User: The target is a DUF937 domain-containing protein from Alcaligenaceae, possibly just one domain of it: MTMSLLNSVLSRAASVVLGKDQKEQATLLTAFLQAVNQYPGGINGLLEAFKQGGLGAVVQSWMSQGENLPIAPAQLQQVLGHSMVDDLVSKTGLNQDSVLNHLSSLLPVVVDKIFSQNNNTVNDSGQVDMSQVMSTVFAMLTKK

The starting binder is a nanobody: EVQLVESGGGLVQAGGSLRLSCVASGIGADLDYAAWYRQPPGNERDWVATIAGSVTLYADSVKGRFTVSRDNAKNTLYLQMNSLEPEDTATYYCWDLERDIWGQGTLVTVSS

The predicted pose of the binder on its target:
Amino acid sequence: MTMSLLNSVLSRAASVVLGKDQKEQATLLTAFLQAVNQYPGGINGLLEAFKQGGLGAVVQSWMSQGENLPIAPAQLQQVLGHSMVDDLVSKTGLNQDSVLNHLSSLLPVVVDKIFSQNNNTVNDSGQVDMSQVMSTVFAMLTKK
Amino acid sequence: EVQLVESGGGLVQAGGSLRLSCVASGIGADLDYAAWYRQPPGNERDWVATIAGSVTLYADSVKGRFTVSRDNAKNTLYLQMNSLEPEDTATYYCWDLERDIWGQGTLVTVSS
């Protein structure tokens, strides 16, 4: 075995049936993508809200080559607002802390994937093409 | 070993309805996290709908016409397809998101 024991264990866990956390992430991701397209201005409007909240550098890191800057759950809640977070709680059955913790982990990857695809993934009005995104993003969750 | 088998495809006239089934068999089989895809003749496989626990999501082209449902007692995922159009002609595939396995598909042909 050329990999370390830790890497081997993590690789096996990532390639097996989804655990509780991955199932919760899949549910939340599905609800979040629906909510993004209902957000005023779509994904672009949401990203603008991050910029207005002082997180422009964070968002830009997710959309560009290089490492993604992290976002804390509290920062995420301030930008998303109570209405969107409550909607996600209601749709997923997860509590608020779980929603915010999962999103803080998922959002950098999801935004990176949305904007790393060809330019057809997001139209001029900020609407995400769900057919392209669902095939790519959910494949990522099952491969990990 | 989990296997998925789709059924319910066939020939139907435009405006008609079909219900597709996807039966999951094997130890640990369930369809709590699953999706329907379709592949029109000569085209790429397109996403149709996803069920992920308590949440469902549909492609815009089928929203309002197609409904995904699940019968856990039978380990079966359904796709109820109403108001079918010739553009819905495709081989429909069931995908188990959790285990990353696909069924063999069922052909739906919608005639004008």
């Amino acid at each position: 075995m050329t990999m370390s024991l830790l890497n081997s264990v993590l690789s096996r866990a990532a390639s097996v049936v989804l655990g509780k956390d991955q199932k919760e992430q899949a549910t939340l991701l599905t609800a979040f993508l629906q909510a993004v397209n209902q957000y005023p201005g779509g994904i672009n409007g949401l990203l603008e809200a991050f910029k207005q909240g002082g997180l422009g550098a964070v968002v830009q890191s997710w959309m560009s080559q290089g490492e993604n800057l992290p976002i804390a759950p509290a920062q995420l809640q301030q930008v998303l607002g109570h209405s969107m977070v409550d909607d996600l709680v209601s749709k997923t059955g997860l509590n608020q802390d779980s929603v915010l913790n999962h999103l803080s982990s998922l959002l950098p990857v999801v935004v990176d994937k949305i904007f790393s695809q060809n330019n057809n993934t997001v139209n001029d009005s900020g609407q995400v093409d769900m057919s392209q995104v669902m095939s790519t993003v959910f494949a990522m969750l099952t491969k990990k | 070993e989990v296997q998925l088998v789709e059924s319910g495809g066939g020939l139907v006239q435009a405006g008609g309805s079909l219900r597709l089934s996807c039966v999951a068999s094997g130890i640990g089989a369930d369809l709590d996290y699953a999706a329907w895809y379709r592949q029109p003749p000569g085209n790429e496989r397109d996403w149709v709908a996803t069920i992920a626990g308590s949440v469902t999501l549909y492609a815009d082209s089928v929203k309002g016409r197609f409904t995904v449902s699940r019968d856990n007692a039978k380990n079966t995922l359904y796709l109820q397809m109403n108001s079918l159009e010739p553009e819905d002609t495709a081989t429909y595939y069931c995908w188990d998101l959790e285990r990353d396995i696909w069924g063999q598909g069922t052909l739906v042909t919608v005639s004008s």

Where do they meet?

Advisor: The site is mostly helical. It includes the target's K23 to Q34 stretch, K91, and a hydrophobic patch of M130, M134 and F138. Numbering runs sequentially along each chain, with no antibody scheme. Every structure and effect on binding here is a prediction model's guess, presumably reasonable but unmeasured.

User: What does L to K at position 57, in the binder's CDR2, do?

Advisor: The variant ranks far worse. L57 rests against target T30, Q34 and M134, while the lysine version has no reliable placement. Burying a charge there is probably costly.

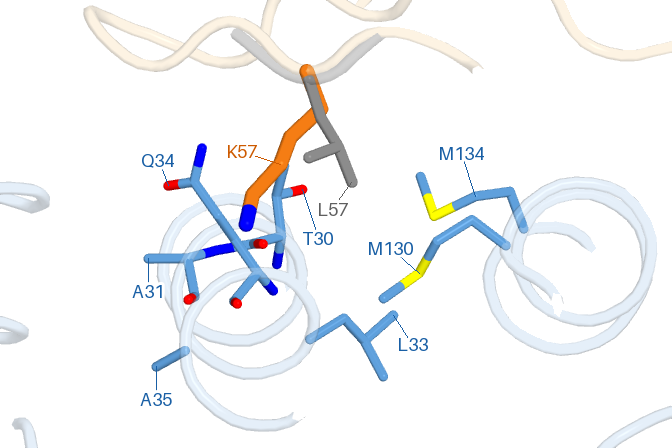
L to K at position 57 on the parent's pose near target T30, Q34 and M134, with the old side chain gray, the new orange and the target blue. Throughout, dashed lines are the polar contacts of just the one model drawn; the description keeps to bonds found in a majority of the models.

User: And D to R at position 100, in CDR3?

Advisor: The replacement is predicted to be neutral and is not kept. Aspartate lies against target T142 and arginine only grazes it, suggesting that this position contributes little here.

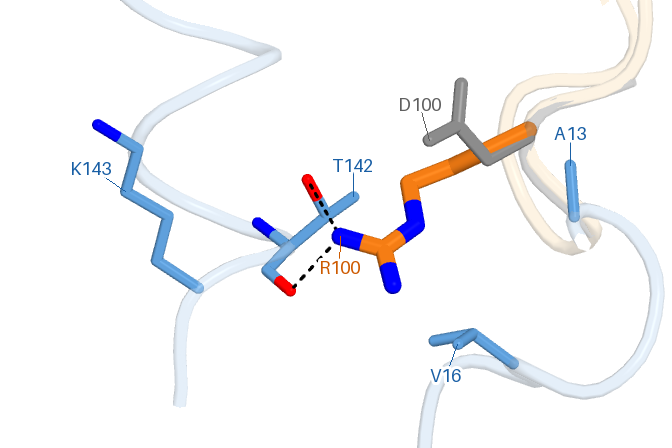
D to R at position 100 near target V16 and T142, with the old binder overlaid on the new pose.

User: What about G to T at position 53, S to L at 54 and V to I at 55, all in CDR2?

Advisor: This scores far below the parent sequence. G53 skims target T27, S54 hydrogen-bonds to the backbone of target K91, and V55 sits among target T27, T30, A31 and K91. No convincing complex emerges afterward. The combined bulk may crowd the loop, but no single replacement can be blamed.

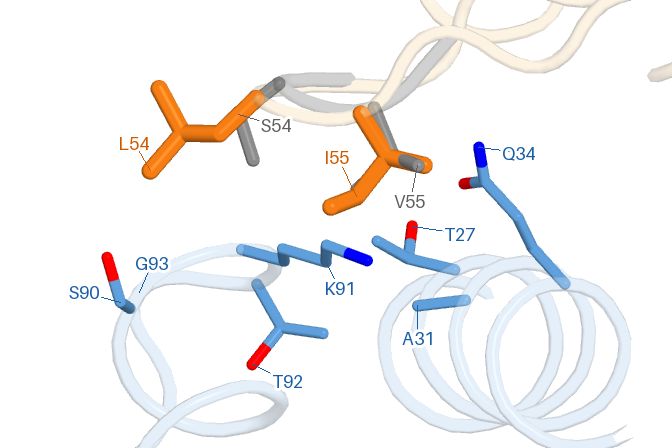
V to I at position 55 and S to L at 54, near target T27, A31 and K91.

User: Suppose V to I at position 55 comes with L to Y at 97, in CDR3?

Advisor: Computed binding goes up, and this becomes the parent sequence. Isoleucine keeps valine's partners with one more carbon. Leucine touches target F138 and T142, whereas tyrosine meets L18 and F138, plausible neighbors for a ring. Binder A52 gains contact with target T30, and S54 loses its hydrogen bond. The credit belongs to the pair.

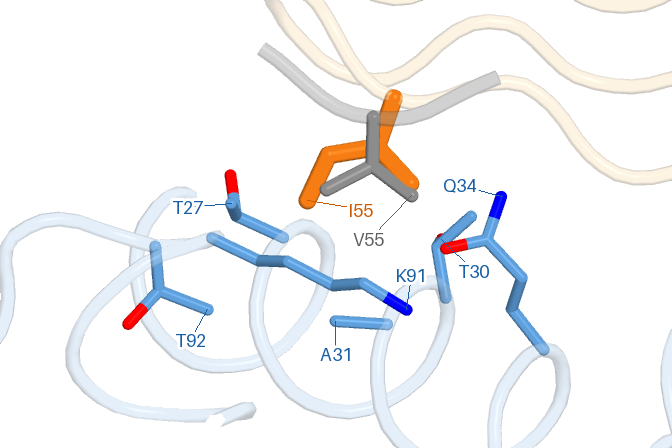
V to I at position 55 among target T27, T30, A31 and K91.

User: How about T to D at position 50, in CDR2, with L to M at 57 and D to V at 100?

Advisor: By the model, it is much less likely to bind. In the parent sequence, T50 touches target F138, L57 meets target L33, Q34 and M134, and D100 has no consistent partner. The variant's placement is uncertain. A carboxylate beside the hydrophobic patch is one possible cause.

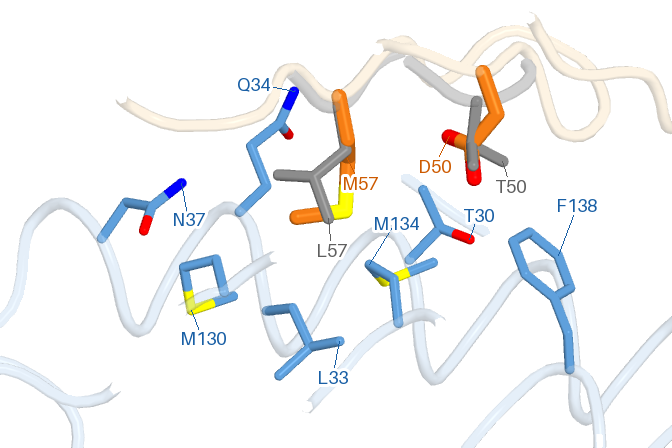
L to M at position 57 and T to D at 50 on the parent's pose, near target L33, M134 and F138.

User: And A to S at position 52, in CDR2, with Y to M at 97?

Advisor: The pair is predicted to be strongly deleterious. A52 contacts target T30, and Y97 target L18 and F138, but the variant finds no dependable fit. Either the added hydroxyl or the missing ring could be responsible.

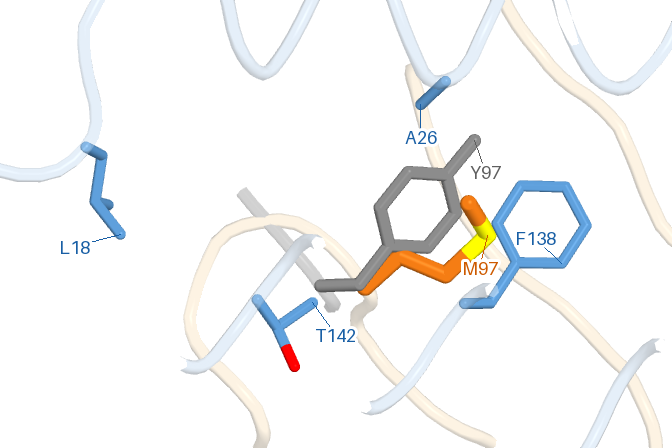
Y to M at position 97 near target L18 and F138.

User: What about Y to H at position 97 alone?

Advisor: Computed binding goes down sharply, with no trustworthy structure. Histidine is smaller and more polar than tyrosine, so target L18 and F138 may need a broader hydrophobic face than its ring offers.

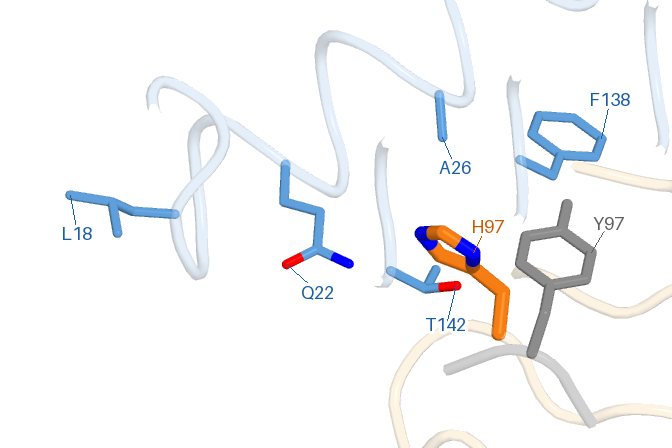
Y to H at position 97 near target L18, A26 and F138.

User: What happens with A to K at position 52, L to I at 57 and D to G at 100?

Advisor: It ranks far worse, and the model cannot settle on a complex. Lysine may not fit where alanine meets target T30, and isoleucine branches differently from the leucine against target L33, Q34 and M134. D100 has no steady contact to lose, though glycine could loosen its loop.

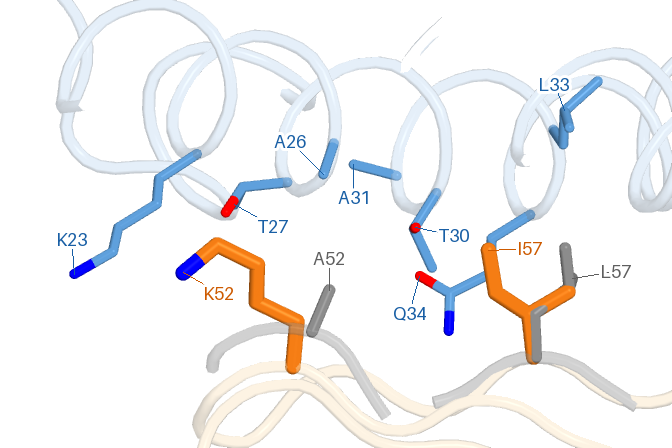
L to I at position 57 and A to K at 52 on the parent's pose, near target T27, T30 and Q34.

User: And A to E at position 52 with T to I at 56, also in CDR2?

Advisor: This scores far below the parent sequence and has no clear docking position. T56 hydrogen-bonds to target Q34 through its backbone, which isoleucine could in principle preserve. That casts suspicion on the large, charged glutamate near target T30, without isolating it.

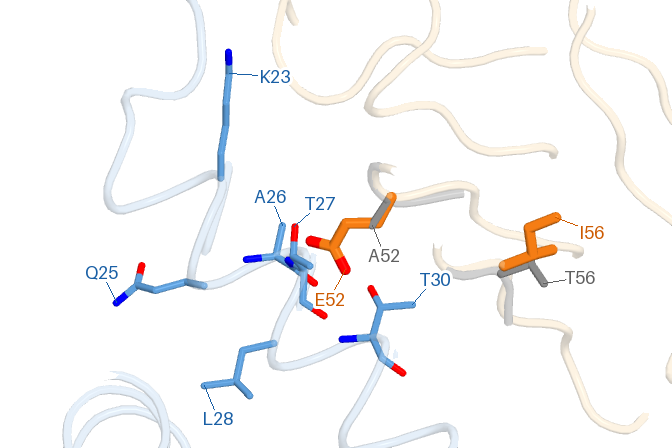
A to E at position 52 and T to I at 56 on the parent's pose, near target A26, T27 and T30.

User: What does G to N at position 53 do?

Advisor: It ranks far better and is carried forward. Glycine has no stable partner, and asparagine only brushes target T27. Its amide could suit that polar neighbor, but so light a contact does not explain the gain.

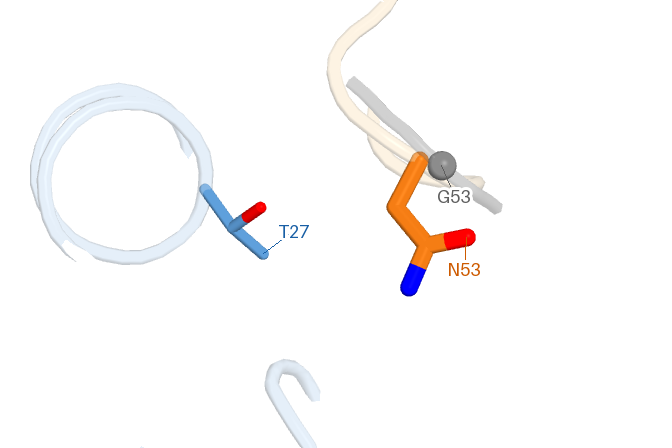
G to N at position 53 beside target T27.

User: And L to F at position 57?

Advisor: The model makes this much less likely to bind. Leucine sits against target L33, Q34, M130 and M134. With phenylalanine the binder docks differently, putting the ring by target T30, A31, Q34 and K91. Perhaps the ring cannot fit by the methionines with the rest of this sequence.

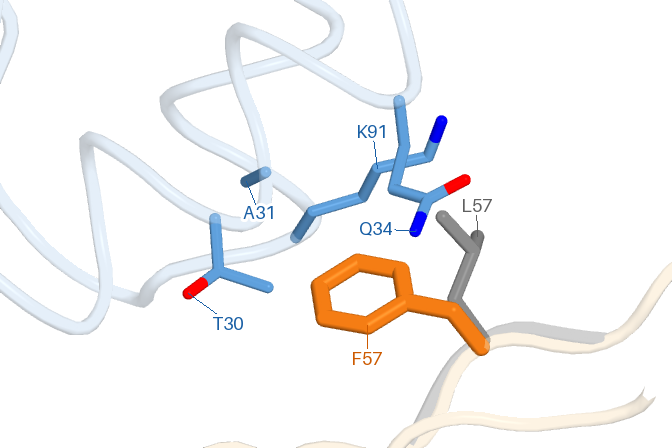
L to F at position 57 near target T30, A31, Q34 and K91, with the old binder overlaid on the new pose.

User: How about Y to M at position 33, in CDR1, with I to T at 55 and D to T at 100?

Advisor: Computed binding goes far down. In the parent sequence, Y33 leans on target K23 and A26 and hydrogen-bonds to T27. I55 meets target T30, A31, K91 and T92, while D100 now touches target V17 and forms a salt bridge with K144. The variant lacks a credible pose, possibly from losing a ring, hydrophobic bulk and a charge together.

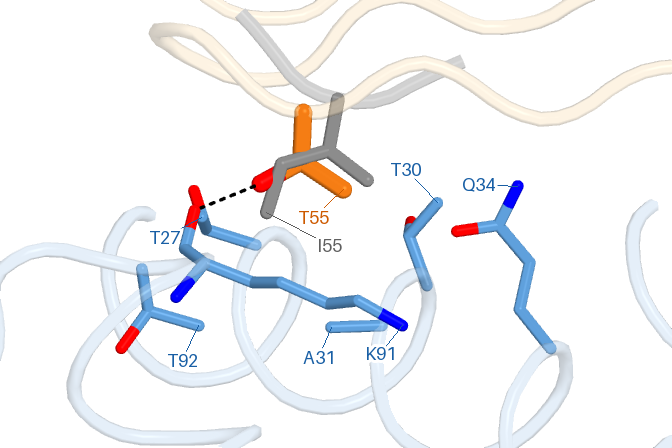
I to T at position 55 near target T30, A31, K91 and T92.

User: And Y to L at position 33 with Y to I at 97?

Advisor: This ranks worse. Leucine keeps target A26 but loses K23 and the T27 hydrogen bond, and isoleucine keeps target F138 but loses L18. The smaller side chains seem to cover too little surface, despite a new salt bridge from binder D32 to target K23.

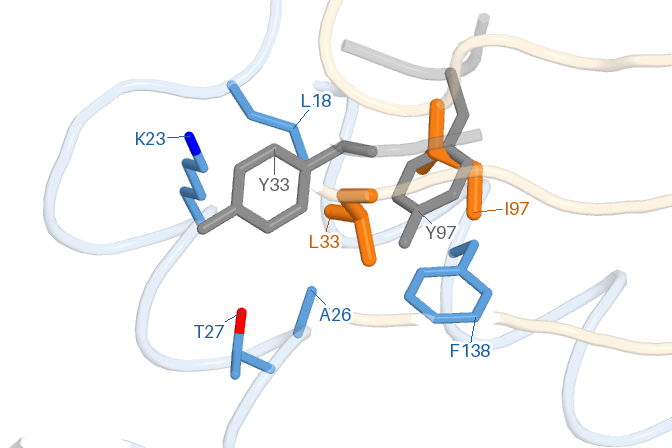
Y to I at position 97 and Y to L at 33, near target L18, K23, A26 and F138.

User: What about D to K at position 100?

Advisor: It is predicted to be strongly deleterious. Lysine hydrogen-bonds to target T142, giving up V17 and the K144 salt bridge. The binder shifts, its W47 and L57 leaving target M134 and its T50 leaving target F138. Poorer coverage of that patch may explain why a positive charge costs more here than arginine does in the starting design.

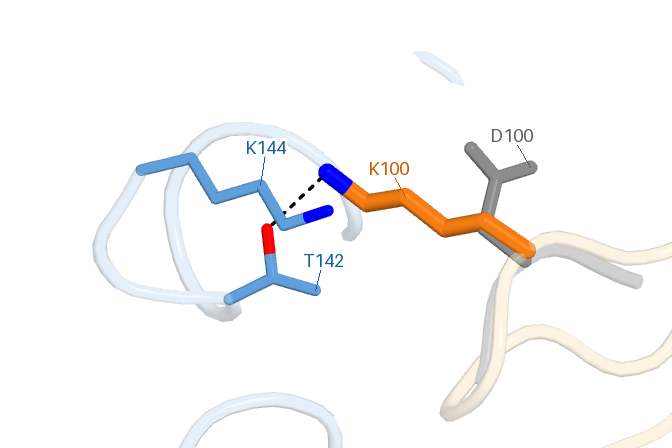
D to K at position 100 near target T142 and K144, with the old binder overlaid on the new pose.

User: And Y to F at position 33, L to F at 57 and D to K at 100?

Advisor: This scores above the parent sequence and replaces it. The pose shifts. Lacking the hydroxyl, F33 loses the bond to target T27 but adds L18, M134 and F138 to K23 and A26. F57 keeps target M130 and M134, trading L33 and Q34 for T30 and V133. K100 makes a backbone hydrogen bond to target S11 in place of aspartate's contacts, and binder D30 and D32 both pair with target K23. Since the replacements at 57 and 100 each rank far worse alone, the three probably cooperate, perhaps through a pose that seats both rings.

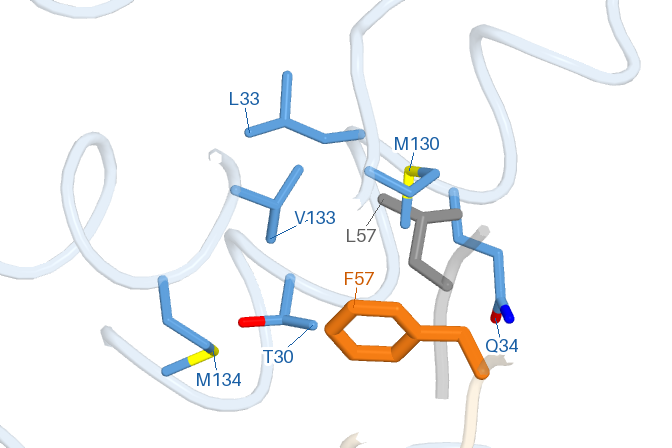
L to F at position 57 near target T30, M130, V133 and M134.

User: What about F to D at position 33 with Y to V at 97?

Advisor: It ranks far worse, with no well-defined complex. Both parent rings lie against target M134 and F138, which a carboxylate and a short valine are presumably ill suited to cover.

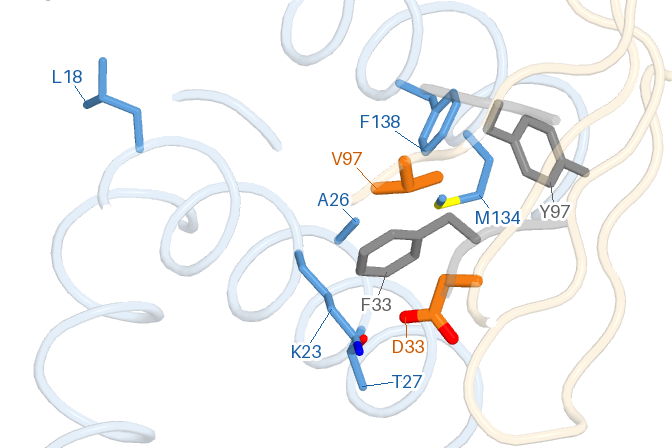
F to D at position 33 and Y to V at 97, near target L18, M134 and F138.

User: Which design is best overall?

Advisor: The one carrying F33, N53, I55, F57, Y97 and K100 ranks far better than the start, with a confidently predicted interface: EVQLVESGGGLVQAGGSLRLSCVASGIGADLDFAAWYRQPPGNERDWVATIANSITFYADSVKGRFTVSRDNAKNTLYLQMNSLEPEDTATYYCWDYERKIWGQGTLVTVSS

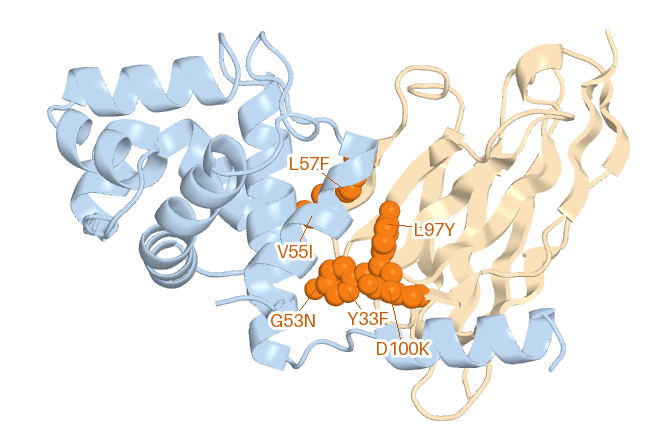
The final complex, with the target pale blue, the binder pale orange and the changed side chains as orange spheres.

User: So what does this target want from a binder?

Advisor: The predictions favor aromatic side chains at binder positions 33, 57 and 97 around target M134, supported by W47 and T50. In CDR2 they favor a small alanine at 52, asparagine at 53 hydrogen-bonding to target T27, and hydrophobic isoleucine at 55. The binder's acidic D30, D32 and E98 pair with target K23, and E98 also hydrogen-bonds along the target's S15 to L18 loop.

They disfavor variants that put charges at 33, 50, 52 or 57, or replace Y97 with something smaller, although much of that evidence comes from combined replacements. F57 and K100 are favored only together with F33, so avoid adopting either alone.